# Nanobody changes against D-alanine–poly(phosphoribitol) ligase subunit 2

A helical aspartate, with glutamates on either side, is the most distinctive residue of this site on bacterial D-alanine–poly(phosphoribitol) ligase subunit 2. A hydrophobic patch lies nearby. Every structure and binding effect here was predicted by computer, as a presumably reasonable guess, and none was measured.

Target: MADLSAVITGFIRENFIAGRSDVSIDPDESLIESGIMDSTGVLELVEYLESTFDIKVEDEELVPENLETVNNIITFLRAKGVA

Starting nanobody: QVQLQESGGGLVQAGGSLRLSCAASERLDGGYVVGWFRQGPGKEREFAAAITWRRGSTYYADSVKGRFTISRDNDKNTVYLQMNSLKPDDTAVYYCAAERLFRSGNIYDPNGYRYWGQGTQVTVSS

Modelled complex:
């Protein structure tokens, strides 16, 4: 089983905060309101999730409750069948 | 920063057809939704149709469903609204609008869109 938290946090750190390990990513904090990820970043995240986990994200699923926090993303992936 | 330009409006008899175009000034990435809204005389702007750039999902107001078809051409960065079986009640200024799907909150609400065209008049005579 992949550690989804580590995988998701790693992607966010590498792509939105230039790999900096000194920036804390609270898994329940909004990535949007914290300034870590913007609306364009959401698209990059979704493309990453689709390719990495071999899932399809529908347009109707592109909503904050699915993707705004690390824990939201993990819950969403599990609902899509990712262990 | 996105500029939108509508075209294709005009005068048409009831039962006729028109095709509206909405050209964007720059390439839209897959995060965008483009909607058509209309405002008749003395009325508020109301949703007509929308299409997402990512997967091409389409959405229609009940009043136009089956008569209007929204489509897009990614190479031309353009959205089309094919309007068939036009009625006098379809008379309005038609506006193209764009927003990111994740930000819009409600694709049916004109207040969810930041970028707007100038509008194109459609007049359907009886």
């Amino acid at each position: 089983m992949a550690d989804l938290s580590a995988v998701i946090t790693g992607f966010i750190r590498e792509n939105f905060i230039a790999g900096r390990s000194d920036v804390s990513i609270d898994p329940d904090e909004s990535l949007i309101e914290s300034g870590i990820m913007d609306s364009t970043g959401v698209l990059e995240l979704v493309e990453y999730l689709e390719s990495t986990f071999d899932i399809k994200v529908e347009d109707e699923e592109l909503v904050p409750e699915n993707l705004e926090t690390v824990n939201n993303i993990i819950t969403f992936l599990r609902a899509k069948g990712v262990a | 920063q996105v500029q939108l330009q509508e075209s294709g409006g005009g005068l048409v008899q009831a039962g006729g057809s028109l095709r509206l175009s909405c050209a964007a000034s720059e390439r839209l990435d897959g995060g965008y939704v483009v909607g058509w809204f209309r405002q008749g005389p003395g009325k508020e702007r109301e949703f007509a149709a929308a299409i997402t750039w990512r997967r091409g999902s389409t959405y229609y107001a009940d009043s136009v469903k089956g008569r209007f078809t929204i489509s897009r051409d990614n190479d031309k960065n353009t959205v089309y609204l094919q309007m068939n079986s036009l009625k006098p009640d379809d008379t309005a200024v038609y506006y193209c609008a764009a927003e990111r799907l994740f930000r819009s909150g409600n694709i049916y609400d004109p207040n969810g869109y930041r970028y707007w065209g100038q509008g194109t008049q459609v007049t359907v005579s009886s």

Numbering runs sequentially along each chain, without an antibody scheme. Each trial changed the nanobody and was compared with the incumbent, the best design up to that point.

## Trial 1: R to G at position 55

R55 in CDR2 formed a salt bridge with target E50, hydrogen-bonded to the V57 backbone and lay against K56 and D59, despite sharing the charge of K56. The variant was inferior by the score and was dropped. It could not be placed reliably, probably because glycine gave up the side chain's contacts and loosened the loop.

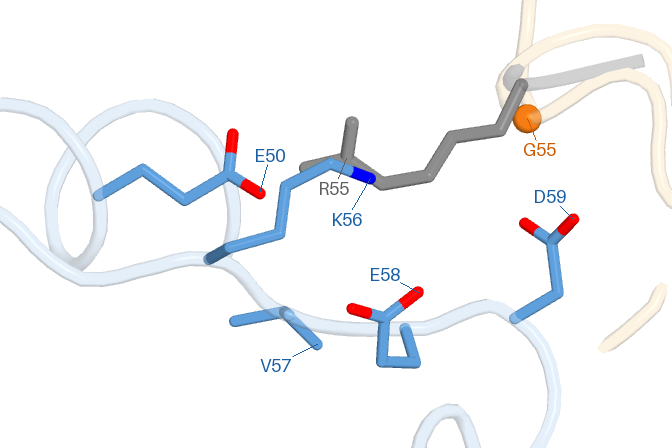
R to G at position 55 near target E50, K56 and D59, with the old side chain gray, the new orange and target residues blue. Dashes in these pictures mark polar contacts in a single prediction; the text goes by what most predictions agree on, which may be fewer bonds.

## Trial 2: D to S at position 29, Y to H at position 59, F to M at position 102

D29 in CDR1 rested on target L43, and Y59 in CDR2 hydrogen-bonded to target E60. F102 in CDR3 sat among target I32, V42, V63, P64 and L67. By the score, the combination was far inferior. No trustworthy pose emerged. Methionine may have filled the hydrophobic patch poorly, but no change was isolated.

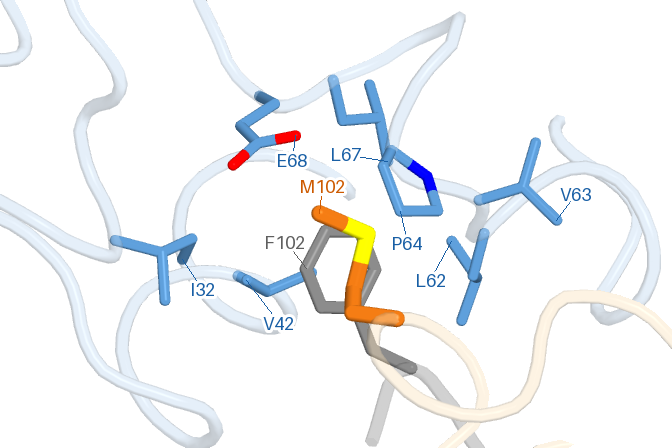
F to M at position 102 among target I32, V42, P64 and L67.

## Trial 3: G to D at position 30

G30 in CDR1 only grazed target L43. This change proved superior by the score and became the incumbent. D30 also just grazed L43, while D29 lost its contact with that leucine and R100 its packing against target S39. The contacts did not explain the gain.

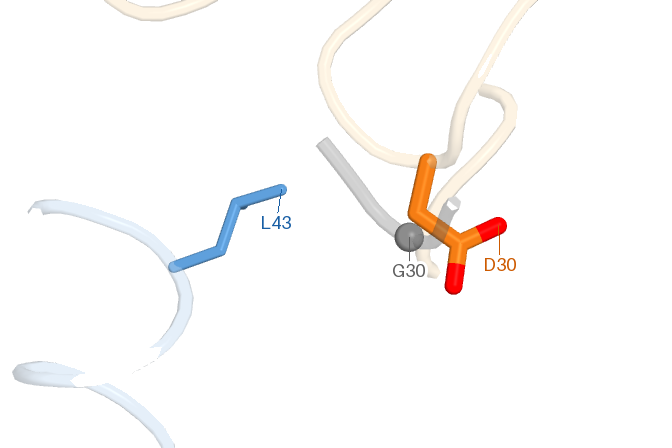
G to D at position 30 beside target L43.

## Trial 4: S to Y at position 57

The nanobody's S57, in CDR2, hydrogen-bonded to target D59 and fitted against it. Tyrosine was far inferior by the score and left the pose uncertain. Its ring was probably too large for a space where serine's short hydroxyl arm reached the carboxylate.

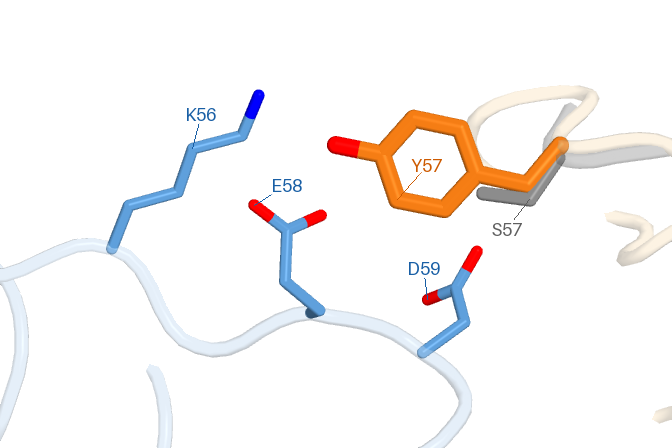
S to Y at position 57, laid onto the earlier pose, near target K56, E58 and D59.

## Trial 5: R to G at position 54, G to R at position 56, F to T at position 102

R54 in CDR2 formed salt bridges with target E50 and D59, bonded to the V57 backbone and touched L62. The nanobody's G56 brushed target D59, while F102 covered the hydrophobic patch and reached target E68. The score put this variant far below the incumbent. It had no dependable pose, plausibly because charged and hydrophobic anchors vanished together.

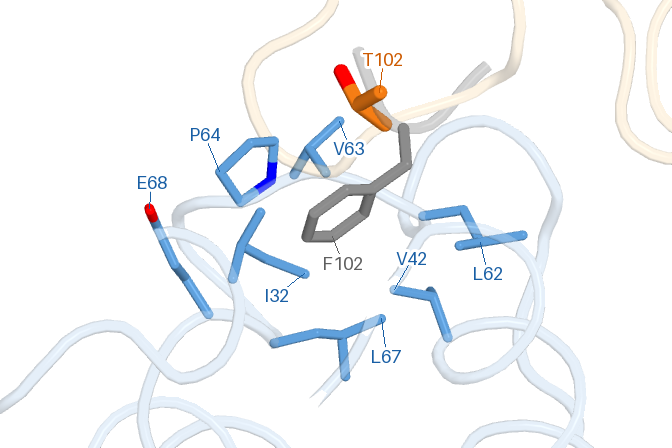
F to T at position 102, laid onto the earlier pose, among target I32, V42 and L67.

## Trial 6: Y to P at position 59, Y to G at position 108

Y59 hydrogen-bonded to target E60, whereas Y108 in CDR3 had no consistent target contact. The pair was superior by the score and was carried forward. P59 scarcely reached E60, and G108 made no stable contact. Elsewhere, R54 settled against target D59, I107 met target E60, and F102 gained a backbone-to-backbone hydrogen bond with target L62. The loops may have reseated, though neither change could be credited alone.

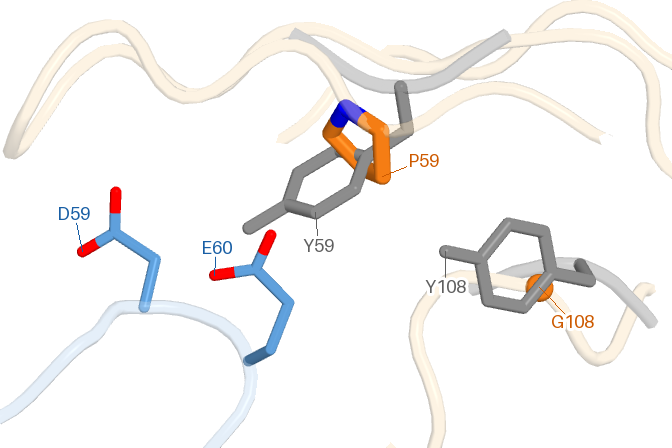
Y to P at position 59 and Y to G at position 108, with target D59 and E60.

## Trial 7: G to R at position 31, P to Y at position 59, R to I at position 100

G31 in CDR1 skimmed target L43, P59 skimmed target E60, and R100 in CDR3 lightly touched target S39 and T40. Superior by the score, this variant took over as incumbent. R31 hydrogen-bonded to S39 and lay across S39 and L43, I100 rested against S39, and Y59 recovered its bond to E60. The three contacts gained in trial 6 disappeared. Fuller coverage around S39 may have contributed.

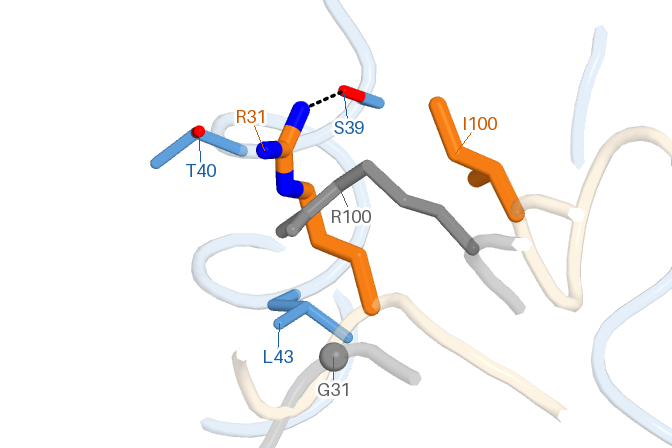
G to R at position 31 and R to I at position 100, near target S39, T40 and L43.

## Trial 8: R to Y at position 103

R103 in CDR3 had no lasting contact with the target. Tyrosine came out superior by the score and was kept. Y103 leaned against target S39, although R55 lost a backbone hydrogen bond to target D59. The ring probably added useful contact surface where the flexible arginine had offered little.

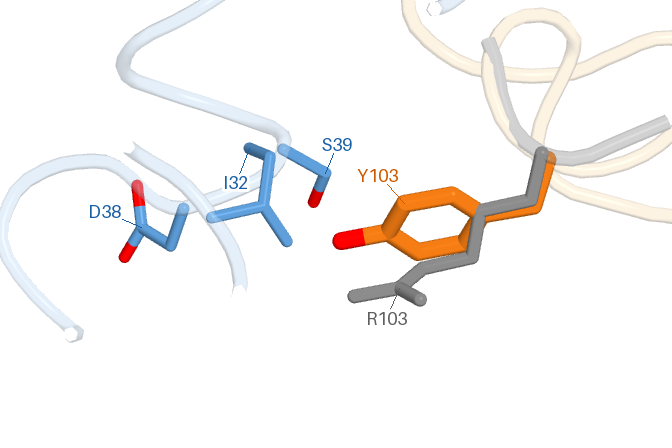
R to Y at position 103 near target I32, D38 and S39.

## Trial 9: R to S at position 31

R31 hydrogen-bonded to target S39 and covered both S39 and L43. The score rated serine inferior, so arginine stayed. S31 kept only the L43 contact, apparently being too short to reach S39. This suggested that R31 had supplied part of the gain in trial 7.

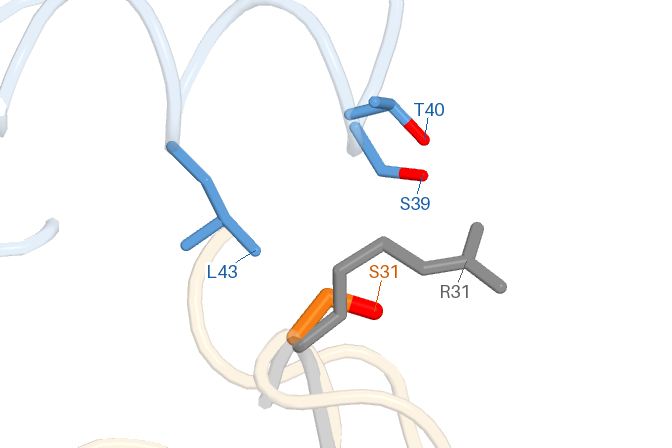
R to S at position 31 near target S39, T40 and L43.

## Trial 10: L to H at position 101

L101 in CDR3 nestled against target D59 and L62. Histidine was inferior by the score. It retained both contacts and even added a hydrogen bond to the D59 backbone. That bond may not have repaid the cost of burying a polar ring against L62.

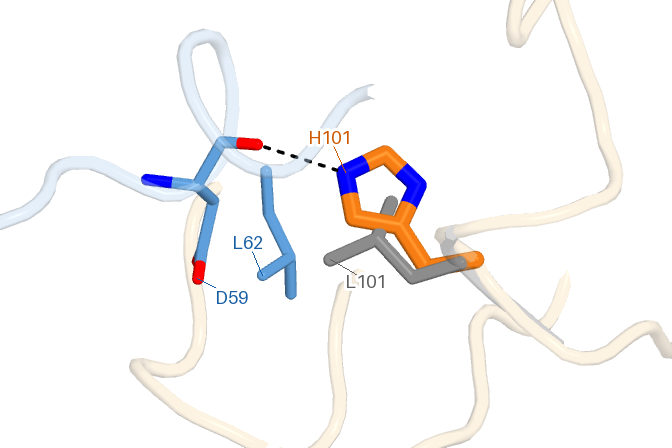
L to H at position 101 beside target D59 and L62.

## Trial 11: R to E at position 54

R54 bridged target E50 and D59 and bonded to the V57 backbone. With glutamate, the design was far inferior by the score. E54 lost all three interactions and sat near the like charge of target E47. R55 gained a salt bridge with target D59 but left K56. Repulsion from this acidic surface probably compounded the lost bonds.

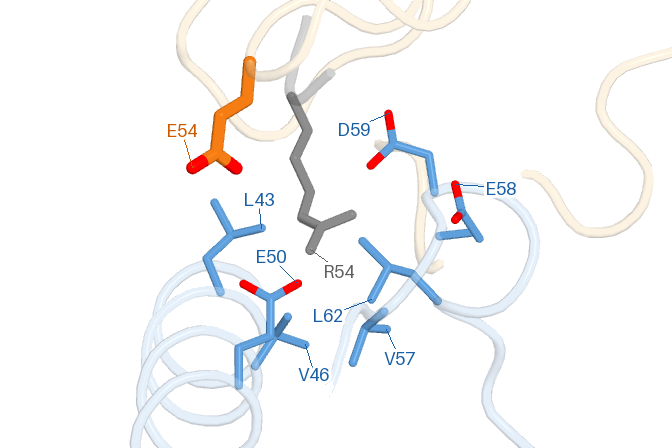
R to E at position 54 near target E50, V57 and D59.

## Trial 12: F to Y at position 102

F102 contacted target I32, V42, L62, V63, P64 and L67. The two designs were about level by the score, and the incumbent stayed. Y102 preserved those contacts and hydrogen-bonded to both the side chain and backbone of target E68, while R55 regained its backbone bond to target D59. The shared ring seemed to do the work, with the new bonds perhaps only replacing bonds to water.

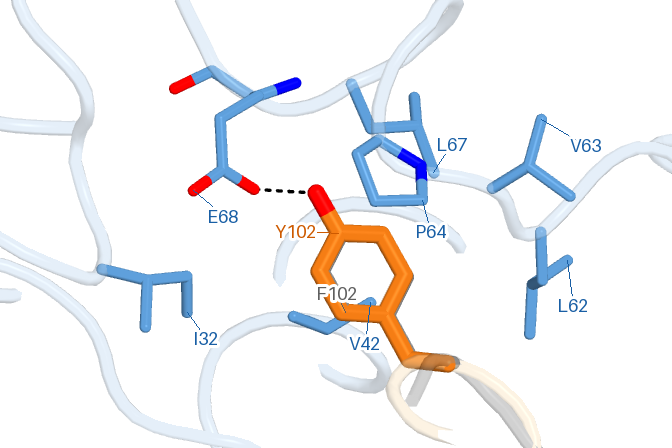
F to Y at position 102 among target I32, V42, L67 and E68.

## Trial 13: D to G at position 30, R to V at position 31, S to H at position 57

D30 grazed target L43, R31 engaged target S39 and L43, and S57 hydrogen-bonded to target D59. Together, the changes were far inferior by the score. The pose became unreliable. Each position had already been sensitive alone, so lost reach at 31, crowding at 57 and the reversion at 30 could all have contributed.

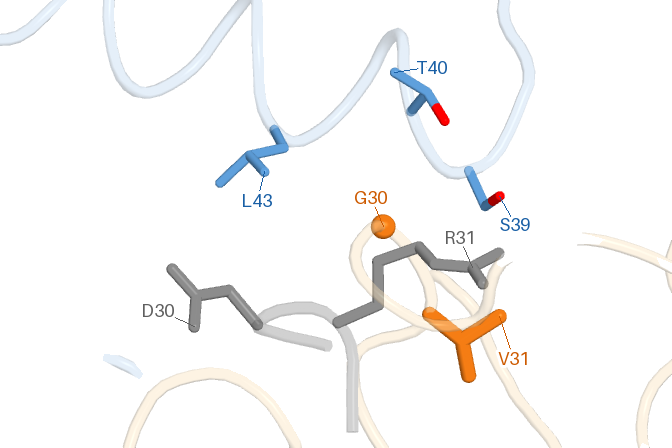
R to V at position 31 and D to G at position 30, near target S39, T40 and L43.

## Trial 14: R to D at position 31, R to F at position 55

R31 bonded to target S39 and touched L43, while R55 held target E50 and the V57 backbone and lay along K56 and D59. The result was far inferior by the score. D31 touched only L43. F55 stayed against K56 and D59, with a backbone bond to the latter, but lost E50 and V57. Removing two positive charges and adding a negative one probably suited this acidic target badly.

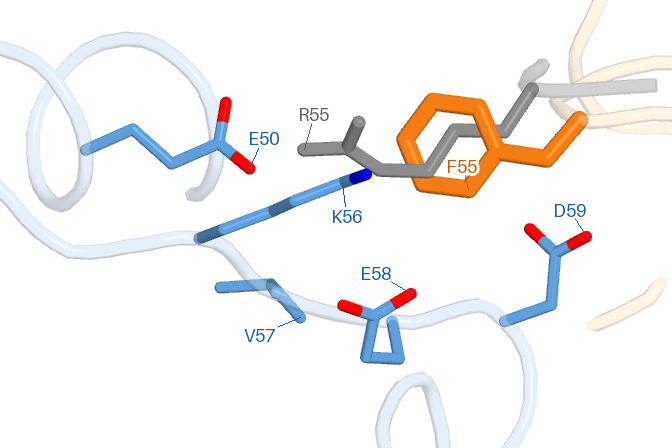
R to F at position 55 near target E50, K56 and D59.

## Trial 15: R to K at position 54

R54 linked target E50, D59 and the V57 backbone. Lysine kept the charge, yet was far inferior by the score. K54 traded those partners for a salt bridge with target E47, and R55 again bridged to target D59 and left K56. The position evidently needed arginine's broad guanidinium group, which can bond in several directions at once.

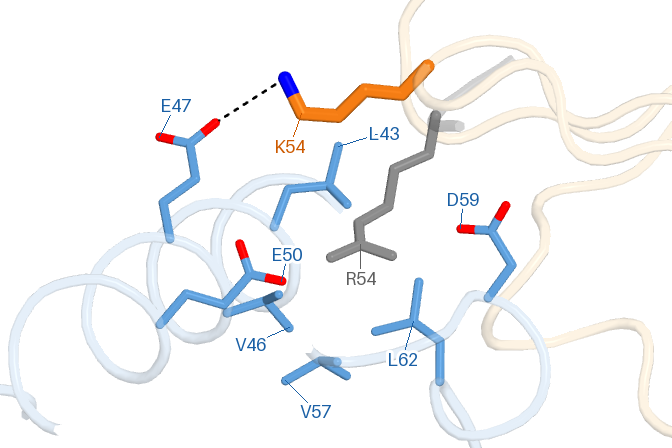
R to K at position 54 near target E47, E50, V57 and D59.

## Trial 16: D to A at position 30, R to H at position 55, Y to R at position 103

D30 brushed target L43, R55 engaged target E50, K56, V57 and D59, and Y103 rested on target S39. By the score, this variant was inferior. A30 still brushed L43, H55 kept only D59 through packing and a backbone bond, and R103 had no stable partner. The lost salt bridge and S39 contact were plausible causes, though inseparable here.

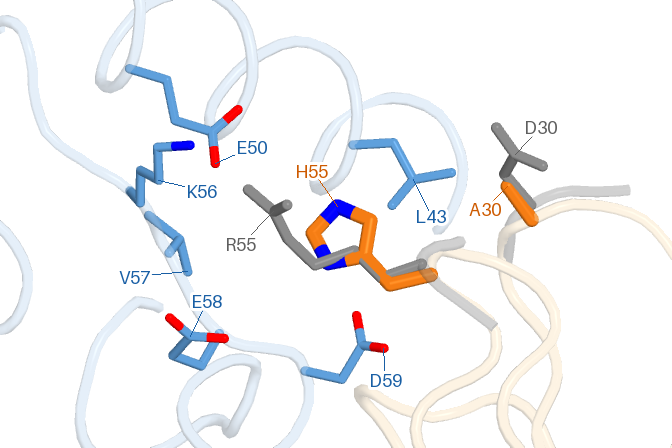
R to H at position 55 and D to A at position 30, near target L43, E50 and D59.

## Trial 17: Y to K at position 59, I to R at position 100, L to M at position 101

Y59 bonded to and lay against target E60, I100 touched target S39, and L101 met target D59 and L62. The score ranked the trio far inferior. K59 found no consistent partner, R100 hardly reached S39, and M101 kept leucine's contacts. Target D59 gained packing from R54 and a backbone bond from R55. Weaker coverage of E60 and S39 may have outweighed these additions.

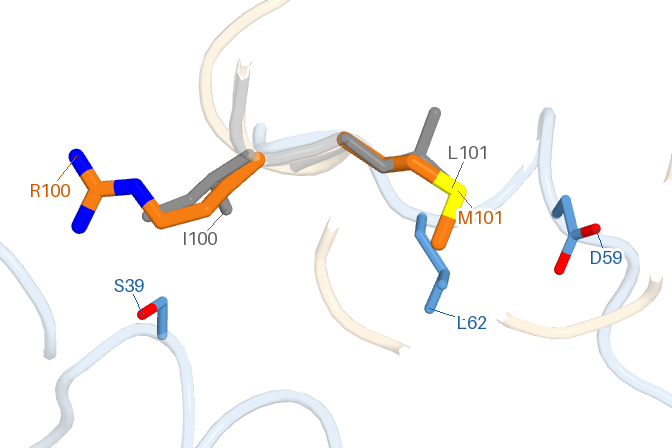
L to M at position 101 and I to R at position 100, near target S39, D59 and L62.

## Trial 18: D to Y at position 30, T to K at position 52, F to N at position 102

D30 skimmed target L43, T52 in CDR2 hydrogen-bonded snugly to target D59, and F102 filled the hydrophobic patch. This design was far inferior by the score. No convincing pose was found. Polar asparagine probably suited the patch poorly, and lysine may have crowded D59, but neither was tested alone.

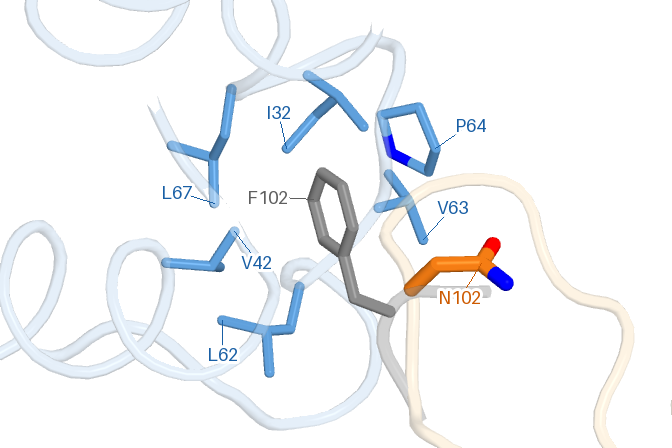
F to N at position 102, laid onto the earlier pose, among target I32, V42 and L67.

## What the target wants from a binder

The best design came from trial 8. It was far superior to the start by the score and had a confidently predicted interface. It carried D30, R31, I100, Y103 and G108, with position 59 back at tyrosine.

Final nanobody: QVQLQESGGGLVQAGGSLRLSCAASERLDDRYVVGWFRQGPGKEREFAAAITWRRGSTYYADSVKGRFTISRDNDKNTVYLQMNSLKPDDTAVYYCAAEILFYSGNIGDPNGYRYWGQGTQVTVSS

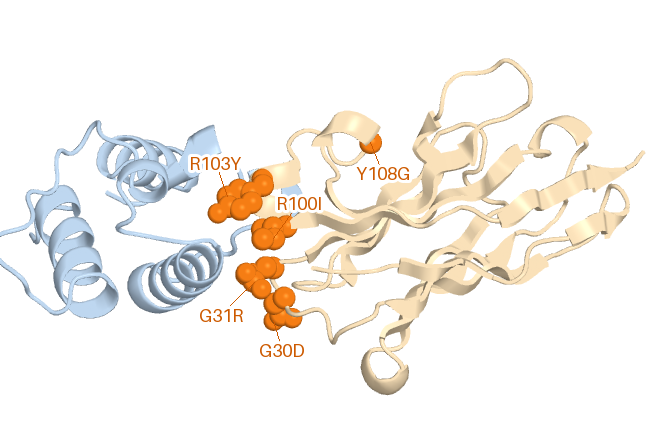
The final complex, with the target pale blue, the nanobody pale orange and side chains differing from the start as orange spheres.

The predictions favored arginines at nanobody positions 54 and 55, facing target E50, D59 and the V57 backbone, with the small hydroxyl residues T52 and S57 bonding to D59. They favored an aromatic ring at 102, either F or Y, on the hydrophobic patch, and leucine at 101 against target L62. Around target S39, the preferred set was the long R31, the nonpolar I100 and the aromatic Y103. Y59 supplied a bond to target E60, though one improved design did without it. D30 helped for unclear reasons, and G108 was never isolated.

The predictions argued against replacing either CDR2 arginine, even with lysine at 54, and against bulk at 57, a short side chain at 31 or histidine at 101. Every design lacking the ring at 102 fared far worse, although each carried other changes too. Extra hydrogen bonds alone did not ensure stronger predicted binding.